# Nanobody design against an ECF sigma factor

The target is an RNA polymerase sigma-70 factor of the ECF subfamily, from unclassified Oscillospiraceae.

Target sequence, possibly a single domain: MEYVNQYADDVLRLCVYYLGGIEDAKEAFLQVFSEAARKGNPKRTTLFSIVRNVCVADVFPDDNEEELFKYYFGLNDREISEILGKRVLVGA

Starting nanobody, numbered sequentially along the chain: DVQLQESGGGLVQAGGSLRLSCAASGSIRGFLFLGWWRQAPGKEREFVARIDFLGRTKLADSVKGRFTISIDSAENTLALQMNRLKPEDTAVYYCFAIDTREYWGQGTQVTVSS

This is the structural model for those sequences.
């Protein structure tokens, strides 16, 4: 369960962002790690993809979630593309 | 541990304005959300306004167009500008901050007389 200790705070923070409160986020947090257990040793990007599925079911994603990933969580463009399923853009 | 302290409450006539401030003992930057909730006597605490890490705001429908939420990074404070106040706005106003834990101030009383 090393990935749980490593990423628990990040997962909870992202759940709080999508759901707007701690109590709902705690329920989502538990579901995320229950689903992650079937994935072996998931990366942070895999965990964040699971968070999106758990928290943003049929709701379209926030237009600014890429900025959150980049500036709050410190993810690079490739990591963000893995989470969102977008093609990695080469160059500017 | 972060401590939050509200100020700026008081008695005001309907149609008037008040500006609430919330000072933090630690850096106000780094929270996912900062905001305001209020509680009138005999009622449940209700959402008023929040601002996220990127500066985007959300306000309750009942205060939209009348209240504005903002951050003063230089003073390390969160503010709530309340205009065109109504008696229905009478409540204790609580500052809050969220990351992996919730932090709440002790509240400041706002009373709007008719």
């Amino acid at each position: 369960m090393e990935y749980v200790n490593q990423y628990a705070d990040d997962v909870l923070r992202l759940c709080v962002y999508y759901l707007g409160g701690i109590e709902d986020a705690k329920e989502a947090f538990l579901q995320v790690f229950s689903e992650a257990a079937r994935k072996g040793n998931p990366k942070r990007t895999t965990l964040f993809s699971i968070v999106r599925n758990v928290c943003v079911a049929d709701v379209f994603p926030d237009d600014n979630e890429e900025e959150l990933f980049k500036y709050y969580f410190g993810l690079n463009d490739r990591e963000i593309s893995e989470i969102l399923g977008k093609r990695v853009l080469v160059g500017a | 541990d972060v401590q939050l302290q509200e100020s700026g409450g008081g008695l005001v006539q309907a149609g008037g304005s008040l500006r609430l401030s919330c000072a933090a003992s630690g850096s106000i930057r780094g929270f996912l959300f900062l905001g305001w909730w209020r509680q009138a006597p005999g009622k449940e605490r209700e959402f008023v306004a929040r601002i996220d890490f990127l500066g985007r705001t959300k306000l309750a429908d009942s205060v939209k167009g009348r209240f504005t939420i903002s951050i003063d990074s230089a003073e390390n404070t969160l503010a709530l500008q309340m205009n065109r106040l109504k008696p229905e706005d009478t409540a204790v106003y609580y500052c809050f901050a969220i990351d992996t834990r919730e932090y709440w101030g002790q509240g400041t009383q706002v009373t709007v007389s008719s």

All structures and binding outcomes here are computed predictions, not measurements.

## Step 1: F33W

F33W, in the binder's CDR1, is predicted to weaken binding greatly. The original phenylalanine rests against target V16 and Y17, whereas the tryptophan variant cannot be placed reliably on the target. The larger indole ring probably does not fit against this helix. The starting design remains the current lead.

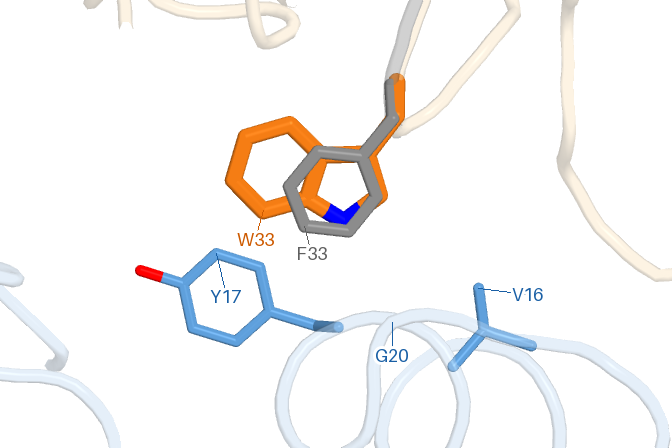
F33W beside target V16, Y17 and G20, with the old side chain in gray, the new one in orange and target residues in blue. Only one of the repeated predictions is pictured each time, with dashes for its possible hydrogen bonds; the discussion ignores those that don't recur across predictions.

## Step 2: T100S

With T100S in CDR3, computed binding goes up. Threonine lies against target D9, L12 and R13; serine keeps the L12 contact and hydrogen-bonds to D9. Elsewhere, binder D99 gains a salt bridge to target R13, and binder L54 reaches target N64. Removing the methyl group may let the loop settle more comfortably. This variant becomes the current lead.

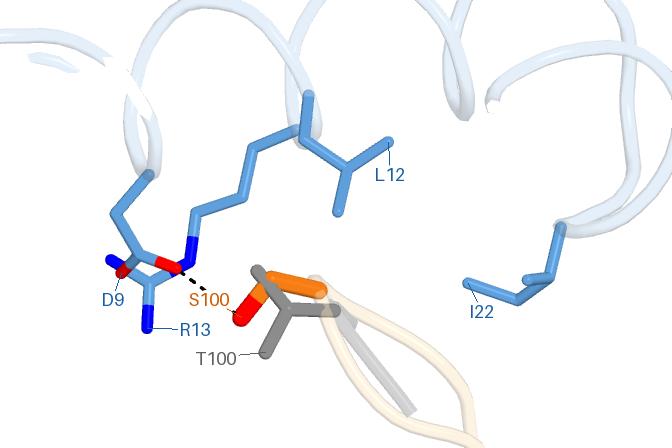
T100S with target D9, L12, R13 and I22.

## Step 3: L32G

The CDR1 substitution L32G gives a much poorer predicted binder. Leucine sits among target R13, V16, Y17 and Y72, and without it no dependable binding mode emerges. Glycine likely leaves this largely hydrophobic site empty and may also loosen the loop. L32 stays.

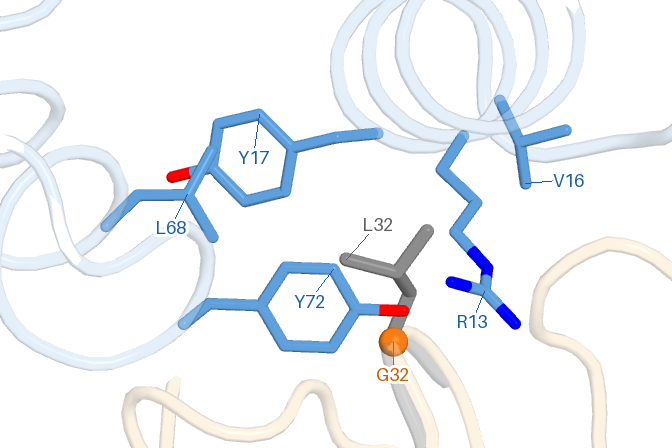
L32G, overlaid on the earlier design's pose, with target R13, V16, Y17, L68 and Y72.

## Step 4: F53K and R101L

Together, F53K in CDR2 and R101L in CDR3 are expected to reduce affinity sharply, and the complex becomes uncertain. In the current lead, F53 lies against target Y71 and Y72, while R101 only grazes target I22. Trading an aromatic ring for a charge beside tyrosines is the likelier cause, though the substitutions are not tested separately. Neither is kept.

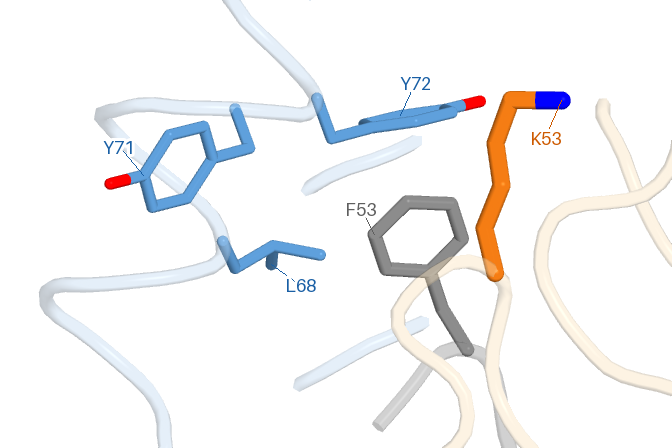
F53K with target L68, Y71 and Y72.

## Step 5: D52R and L54A

Predicted affinity increases with D52R and L54A, both in CDR2. Aspartate 52 hardly reaches target Y17, but arginine lies along that residue, hydrogen-bonds to its backbone and forms a salt bridge with target D62. A long cation plausibly suits a tyrosine next to an acidic loop.

Alanine 54 keeps leucine's contact with target E67 but gives up N64 and L68, and binder R56 loses its hydrogen bond to target Y17. This step cannot divide the credit, and both substitutions enter the current lead.

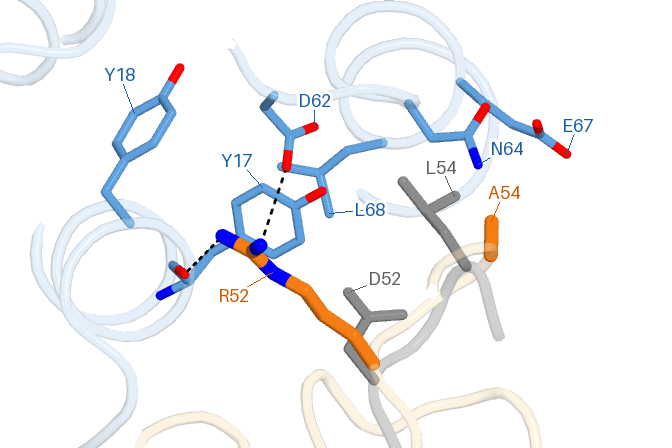
L54A and D52R with target Y17, Y18, D62, N64, E67 and L68.

## Step 6: R52F and S100G

Computed binding goes down steeply when R52F is paired with S100G. The variant has no well-defined position on the target. Phenylalanine cannot reproduce arginine's salt bridge to target D62 or its hydrogen bond to Y17, and glycine lacks the hydroxyl that serine offers target D9. Either loss could matter, and the current lead is unchanged.

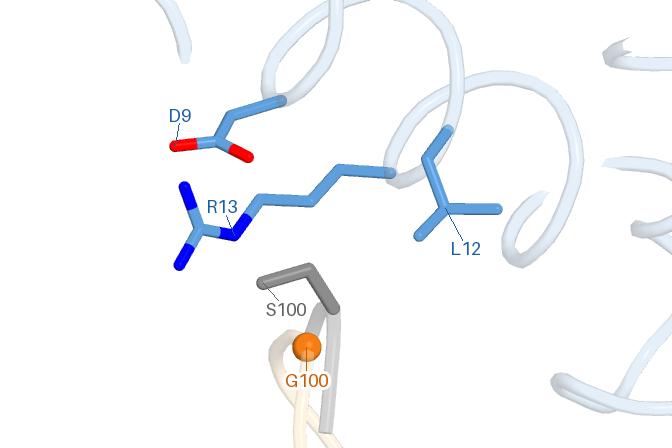
S100G with target D9, L12 and R13.

## Step 7: A54S and S100F

A54S with S100F is predicted to weaken binding severely, leaving no trustworthy model of the complex. Binder A54 touches target E67, and binder S100 sits close against target D9, L12 and R13. A phenyl ring may crowd the space that serine occupies, although the added polarity at 54 could contribute. Both are discarded.

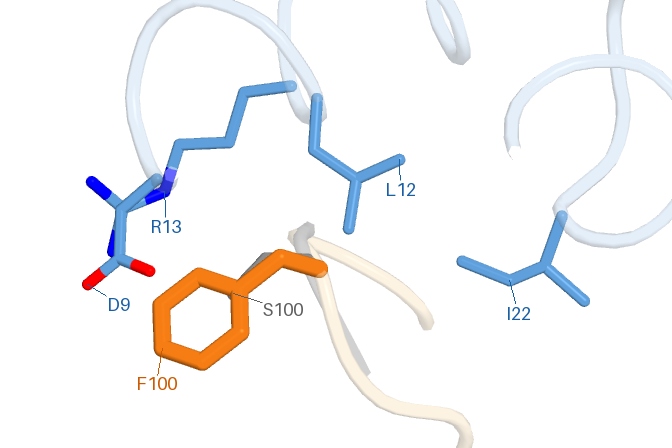
S100F with target D9, L12, R13 and I22.

## Step 8: R29S, R56K and K58T

Combining R29S in CDR1 with R56K and K58T in CDR2 yields a better predicted binder. The contacts do not explain why. Positions 29 and 58 make no lasting contact with the target before or after. Arginine 56 has a salt bridge to target D63, whereas lysine only brushes D62 and N64, and binder D99 loses its salt bridge to target R13. All three substitutions pass into the current lead.

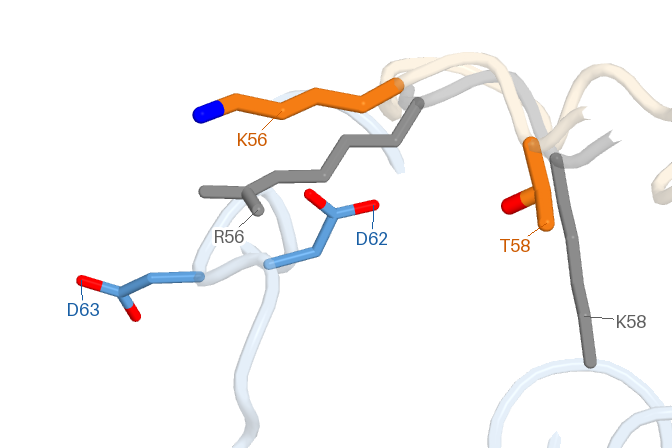
R56K and K58T with target D62 and D63.

## Step 9: R52D

Predicted affinity decreases sharply with R52D alone. Arginine contacts target Y17 and F60 and pairs with D62; aspartate manages only a hydrogen bond to target N64. Neighbours shift too: binder F53 leaves target Y71 for Y17 and E67, binder F33 loses target G20, and binder I98 gains target V16.

A short, negative side chain appears ill suited to the acidic loop, which suggests that arginine contributes to the gain in step 5. R52 is retained.

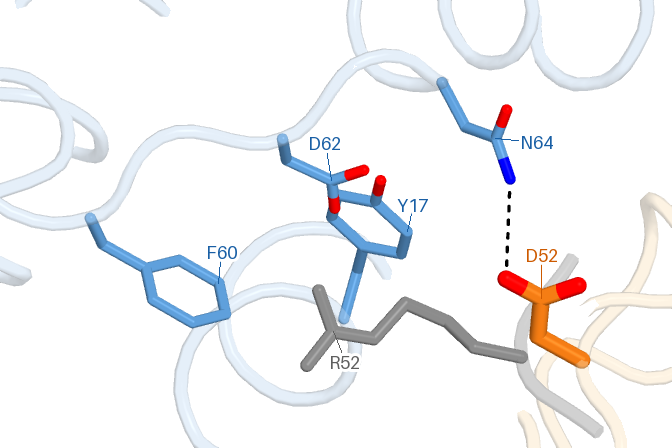
R52D with target Y17, F60, D62 and N64.

## Step 10: G55S, K56Q and S100R

G55S and K56Q in CDR2, together with S100R, are expected to reduce affinity substantially. Positions 55 and 56 lose their faint contacts with the target loop around D62 and N64. Serine 100 here touches only target L12, while arginine also reaches D9 and R13. It forms a salt bridge with D9 but brings its positive charge close to R13, so repulsion may offset the attraction. The CDR2 changes could share the blame, and none of the three is kept.

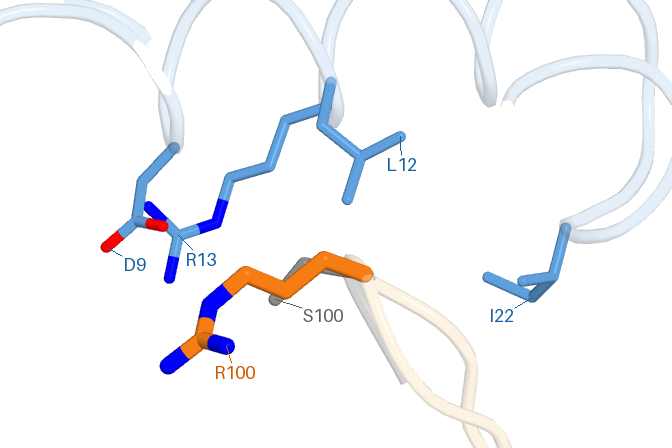
S100R with target D9, L12, R13 and I22.

## Step 11: S29R, K56R and I98L

The set S29R, K56R and I98L is predicted to strengthen binding. Position 29 still has no lasting target contact, but the restored R56 forms a salt bridge with target D62, which lysine scarcely reached. In CDR3, leucine 98 keeps isoleucine's contact with target I22 and adds V16. Better charge pairing and broader hydrophobic cover are both plausible reasons. This variant takes over as the current lead.

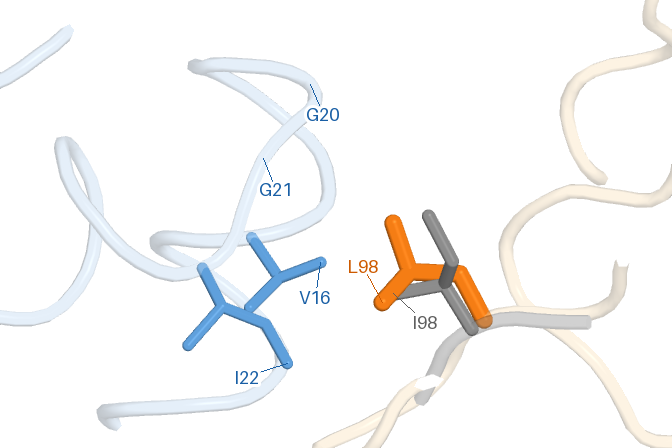
I98L with target V16, G20, G21 and I22.

## Step 12: F33V and R50K

F33V plus R50K, in CDR2, makes a far poorer predicted binder. Phenylalanine 33 covers target V16, Y17 and G20, and valine holds none of these contacts. Position 50 has no persistent target contact as either residue, so the lost ring is the more likely explanation. Taken with step 1, this suggests a narrow size preference at 33. The current lead stands.

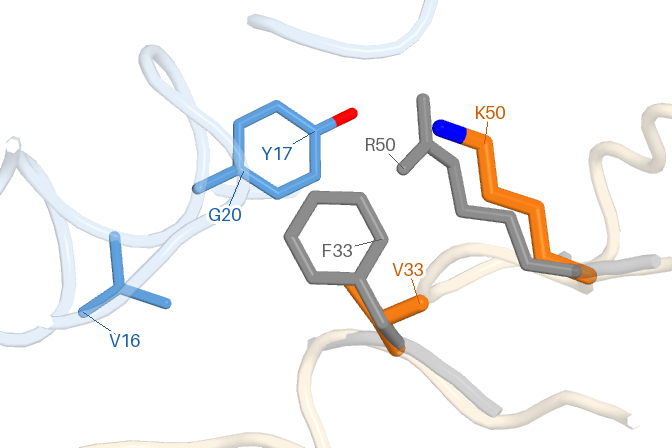
F33V and R50K with target V16, Y17 and G20.

## Step 13: G30R, R52D and L98I

With G30R in CDR1, R52D and L98I, computed binding goes down a long way. Glycine 30 just skims target Y72; arginine makes a backbone hydrogen bond there but sits near the like-charged target R13. Aspartate 52 gives up arginine's Y17 contact and its salt bridge, now to target D63, and only grazes N64. Isoleucine 98 still covers target V16 and I22 and adds G21.

Binder F53 also loses target Y71 and its backbone hydrogen bond to Y17. Given step 9, R52D could account for much of the decline. The set is dropped.

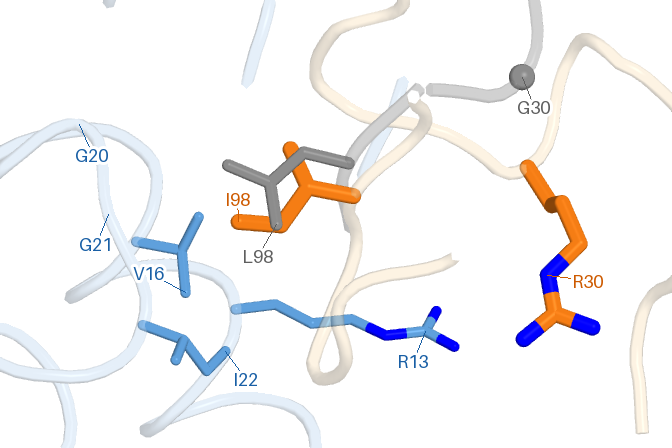
L98I and G30R with target R13, V16, G20, G21 and I22.

## Step 14: R52D

Applied alone to the current lead, R52D causes a large decrease in predicted affinity. Arginine's contacts with target Y17 and D63 vanish, and aspartate finds no steady partner. Binder F53 loses its backbone hydrogen bond to target Y17, and binder A54 leaves target E67. A regained hydrogen bond from binder S100 to target D9 does not compensate. R52 seems to help position the surrounding CDR2, and it stays.

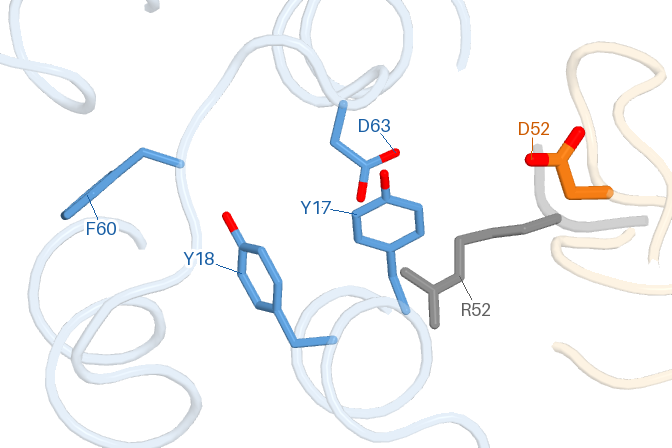
R52D with target Y17, Y18, F60 and D63.

## Step 15: R52H and E102G

R52H and the CDR3 substitution E102G are together expected to reduce affinity greatly. No convincing bound arrangement is found. Histidine is shorter than arginine and mostly uncharged, so it probably cannot maintain the salt bridge to target D63. Glycine also removes the side chain with which E102 touches target I22. Neither is carried forward.

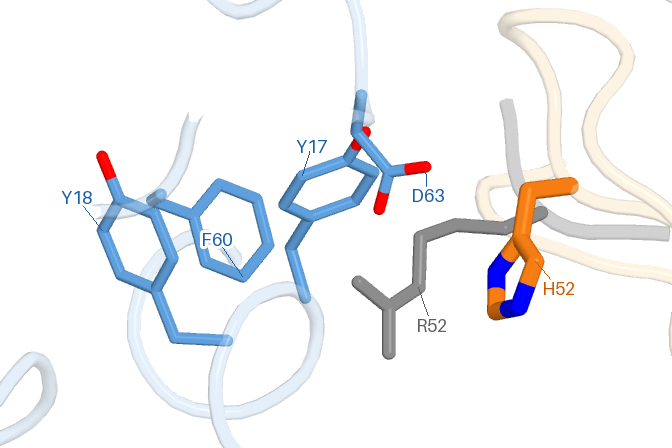
R52H, overlaid on the earlier design's pose, with target Y17, Y18, F60 and D63.

## Step 16: F33Y, R56G and L98R

Computed binding goes down with F33Y, R56G and L98R. Tyrosine 33 keeps target Y17 and G20 and hydrogen-bonds to the Y17 backbone, but loses V16. Glycine 56 forfeits the salt bridge to target D62. Arginine 98 still lies across target V16 and I22 and adds a hydrogen bond to the G20 backbone. The new hydrogen bonds apparently fail to repay the lost contacts or the cost of a charge on a hydrophobic patch. The current lead holds.

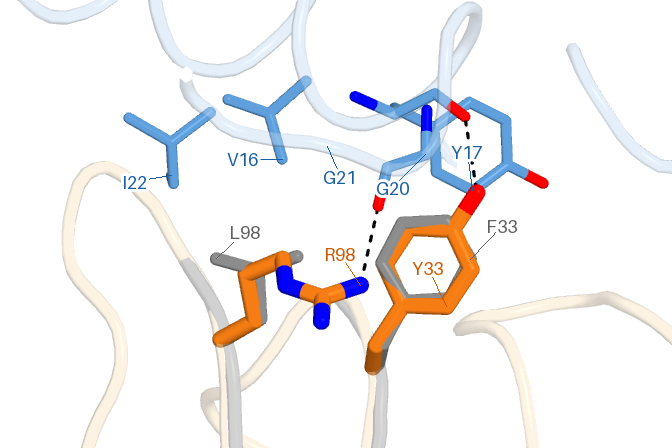
L98R and F33Y with target V16, Y17, G20, G21 and I22.

## Step 17: R52D and D99G

Pairing R52D with D99G, in CDR3, is predicted to weaken binding drastically. In the current lead, R52 forms a salt bridge with target D63 and D99 with target R13. With both removed, the model cannot settle on a complex. R52D is already very costly alone, so the share due to D99G is unknown. Both are rejected.

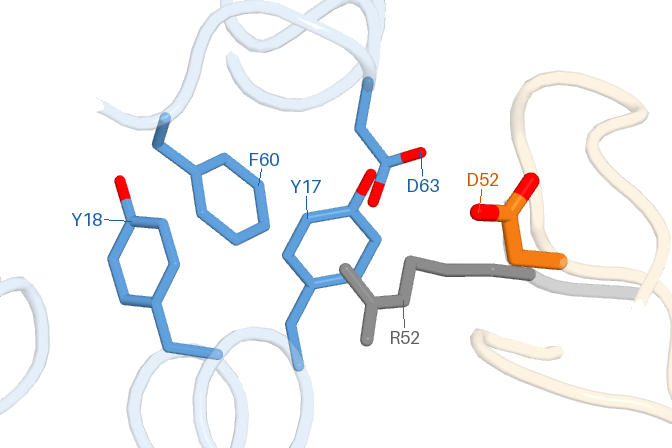
R52D, overlaid on the earlier design's pose, with target Y17, Y18, F60 and D63.

## Step 18: R52M, G55R and D99Y

The variant carrying R52M, G55R and D99Y is a much poorer predicted binder, and its placement is unreliable. Methionine offers length without charge, and tyrosine cannot form a salt bridge with target R13. Glycine 55 lies at the edge of target D63, but putting arginine there does not rescue the design, perhaps because the loop needs glycine's flexibility. The current lead is kept.

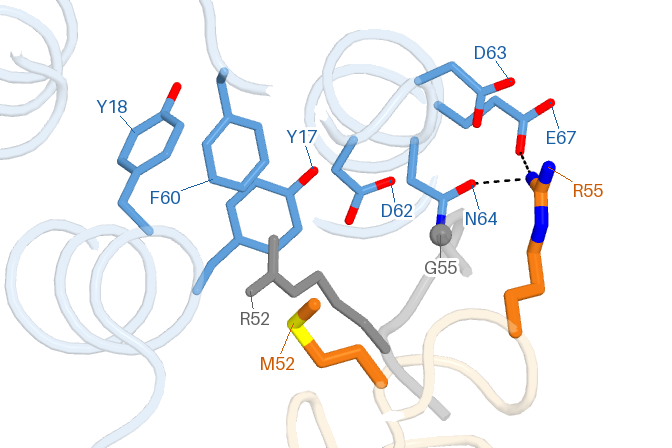
R52M and G55R with target Y17, Y18, F60, D62, D63, N64 and E67.

## Step 19: R52G, D99Y and R101Q

Predicted affinity decreases steeply with R52G, D99Y and R101Q, and no credible binding mode remains. The side chains that pair with target D63 and R13 are again gone, as is the arginine contact with target Y17. R101 makes only glancing contact with target I22, so its replacement probably matters less. None is adopted.

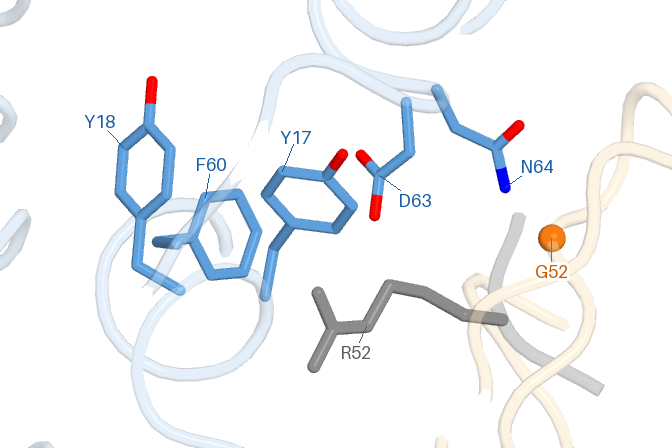
R52G with target Y17, Y18, F60, D63 and N64.

## The resulting design

The best design overall comes from step 11 and differs from the start by D52R, L54A, K58T, I98L and T100S. It is a far better predicted binder, with a confidently modelled interface.

Final sequence: DVQLQESGGGLVQAGGSLRLSCAASGSIRGFLFLGWWRQAPGKEREFVARIRFAGRTTLADSVKGRFTISIDSAENTLALQMNRLKPEDTAVYYCFALDSREYWGQGTQVTVSS

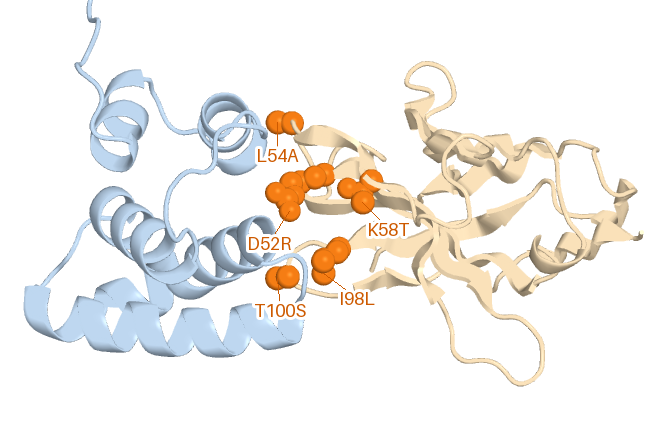
The whole final complex, with the target in pale blue, the binder in pale orange and side chains that differ from the start as orange spheres.

## What the target wants from a binder

The predictions favor hydrophobic cover over the target surface around V16, Y17 and Y72. Binder L32 and F33 provide it, and glycine at 32 or tryptophan at 33 is each very costly alone. Binder F53 extends the cover to target L68, Y71 and Y72, and L98 spans target V16 and I22, though neither is tested in isolation.

They also favor positive charge facing target D62 and D63. Arginine at binder position 52 has the strongest support, since it both lies against target Y17 and reaches the acidic loop, and every variant replacing it fares far worse. Binder R56 adds a salt bridge to target D62, although lysine there also appears in an improved design.

Near target D9, L12 and R13, the predictions favor a small serine at binder position 100, with the acidic D99 alongside to pair with R13. Aspartate at 52 should be avoided. On weaker evidence from combined substitutions, so should a small side chain at 33, a charge at 53, bulk at 100 and arginine close to target R13.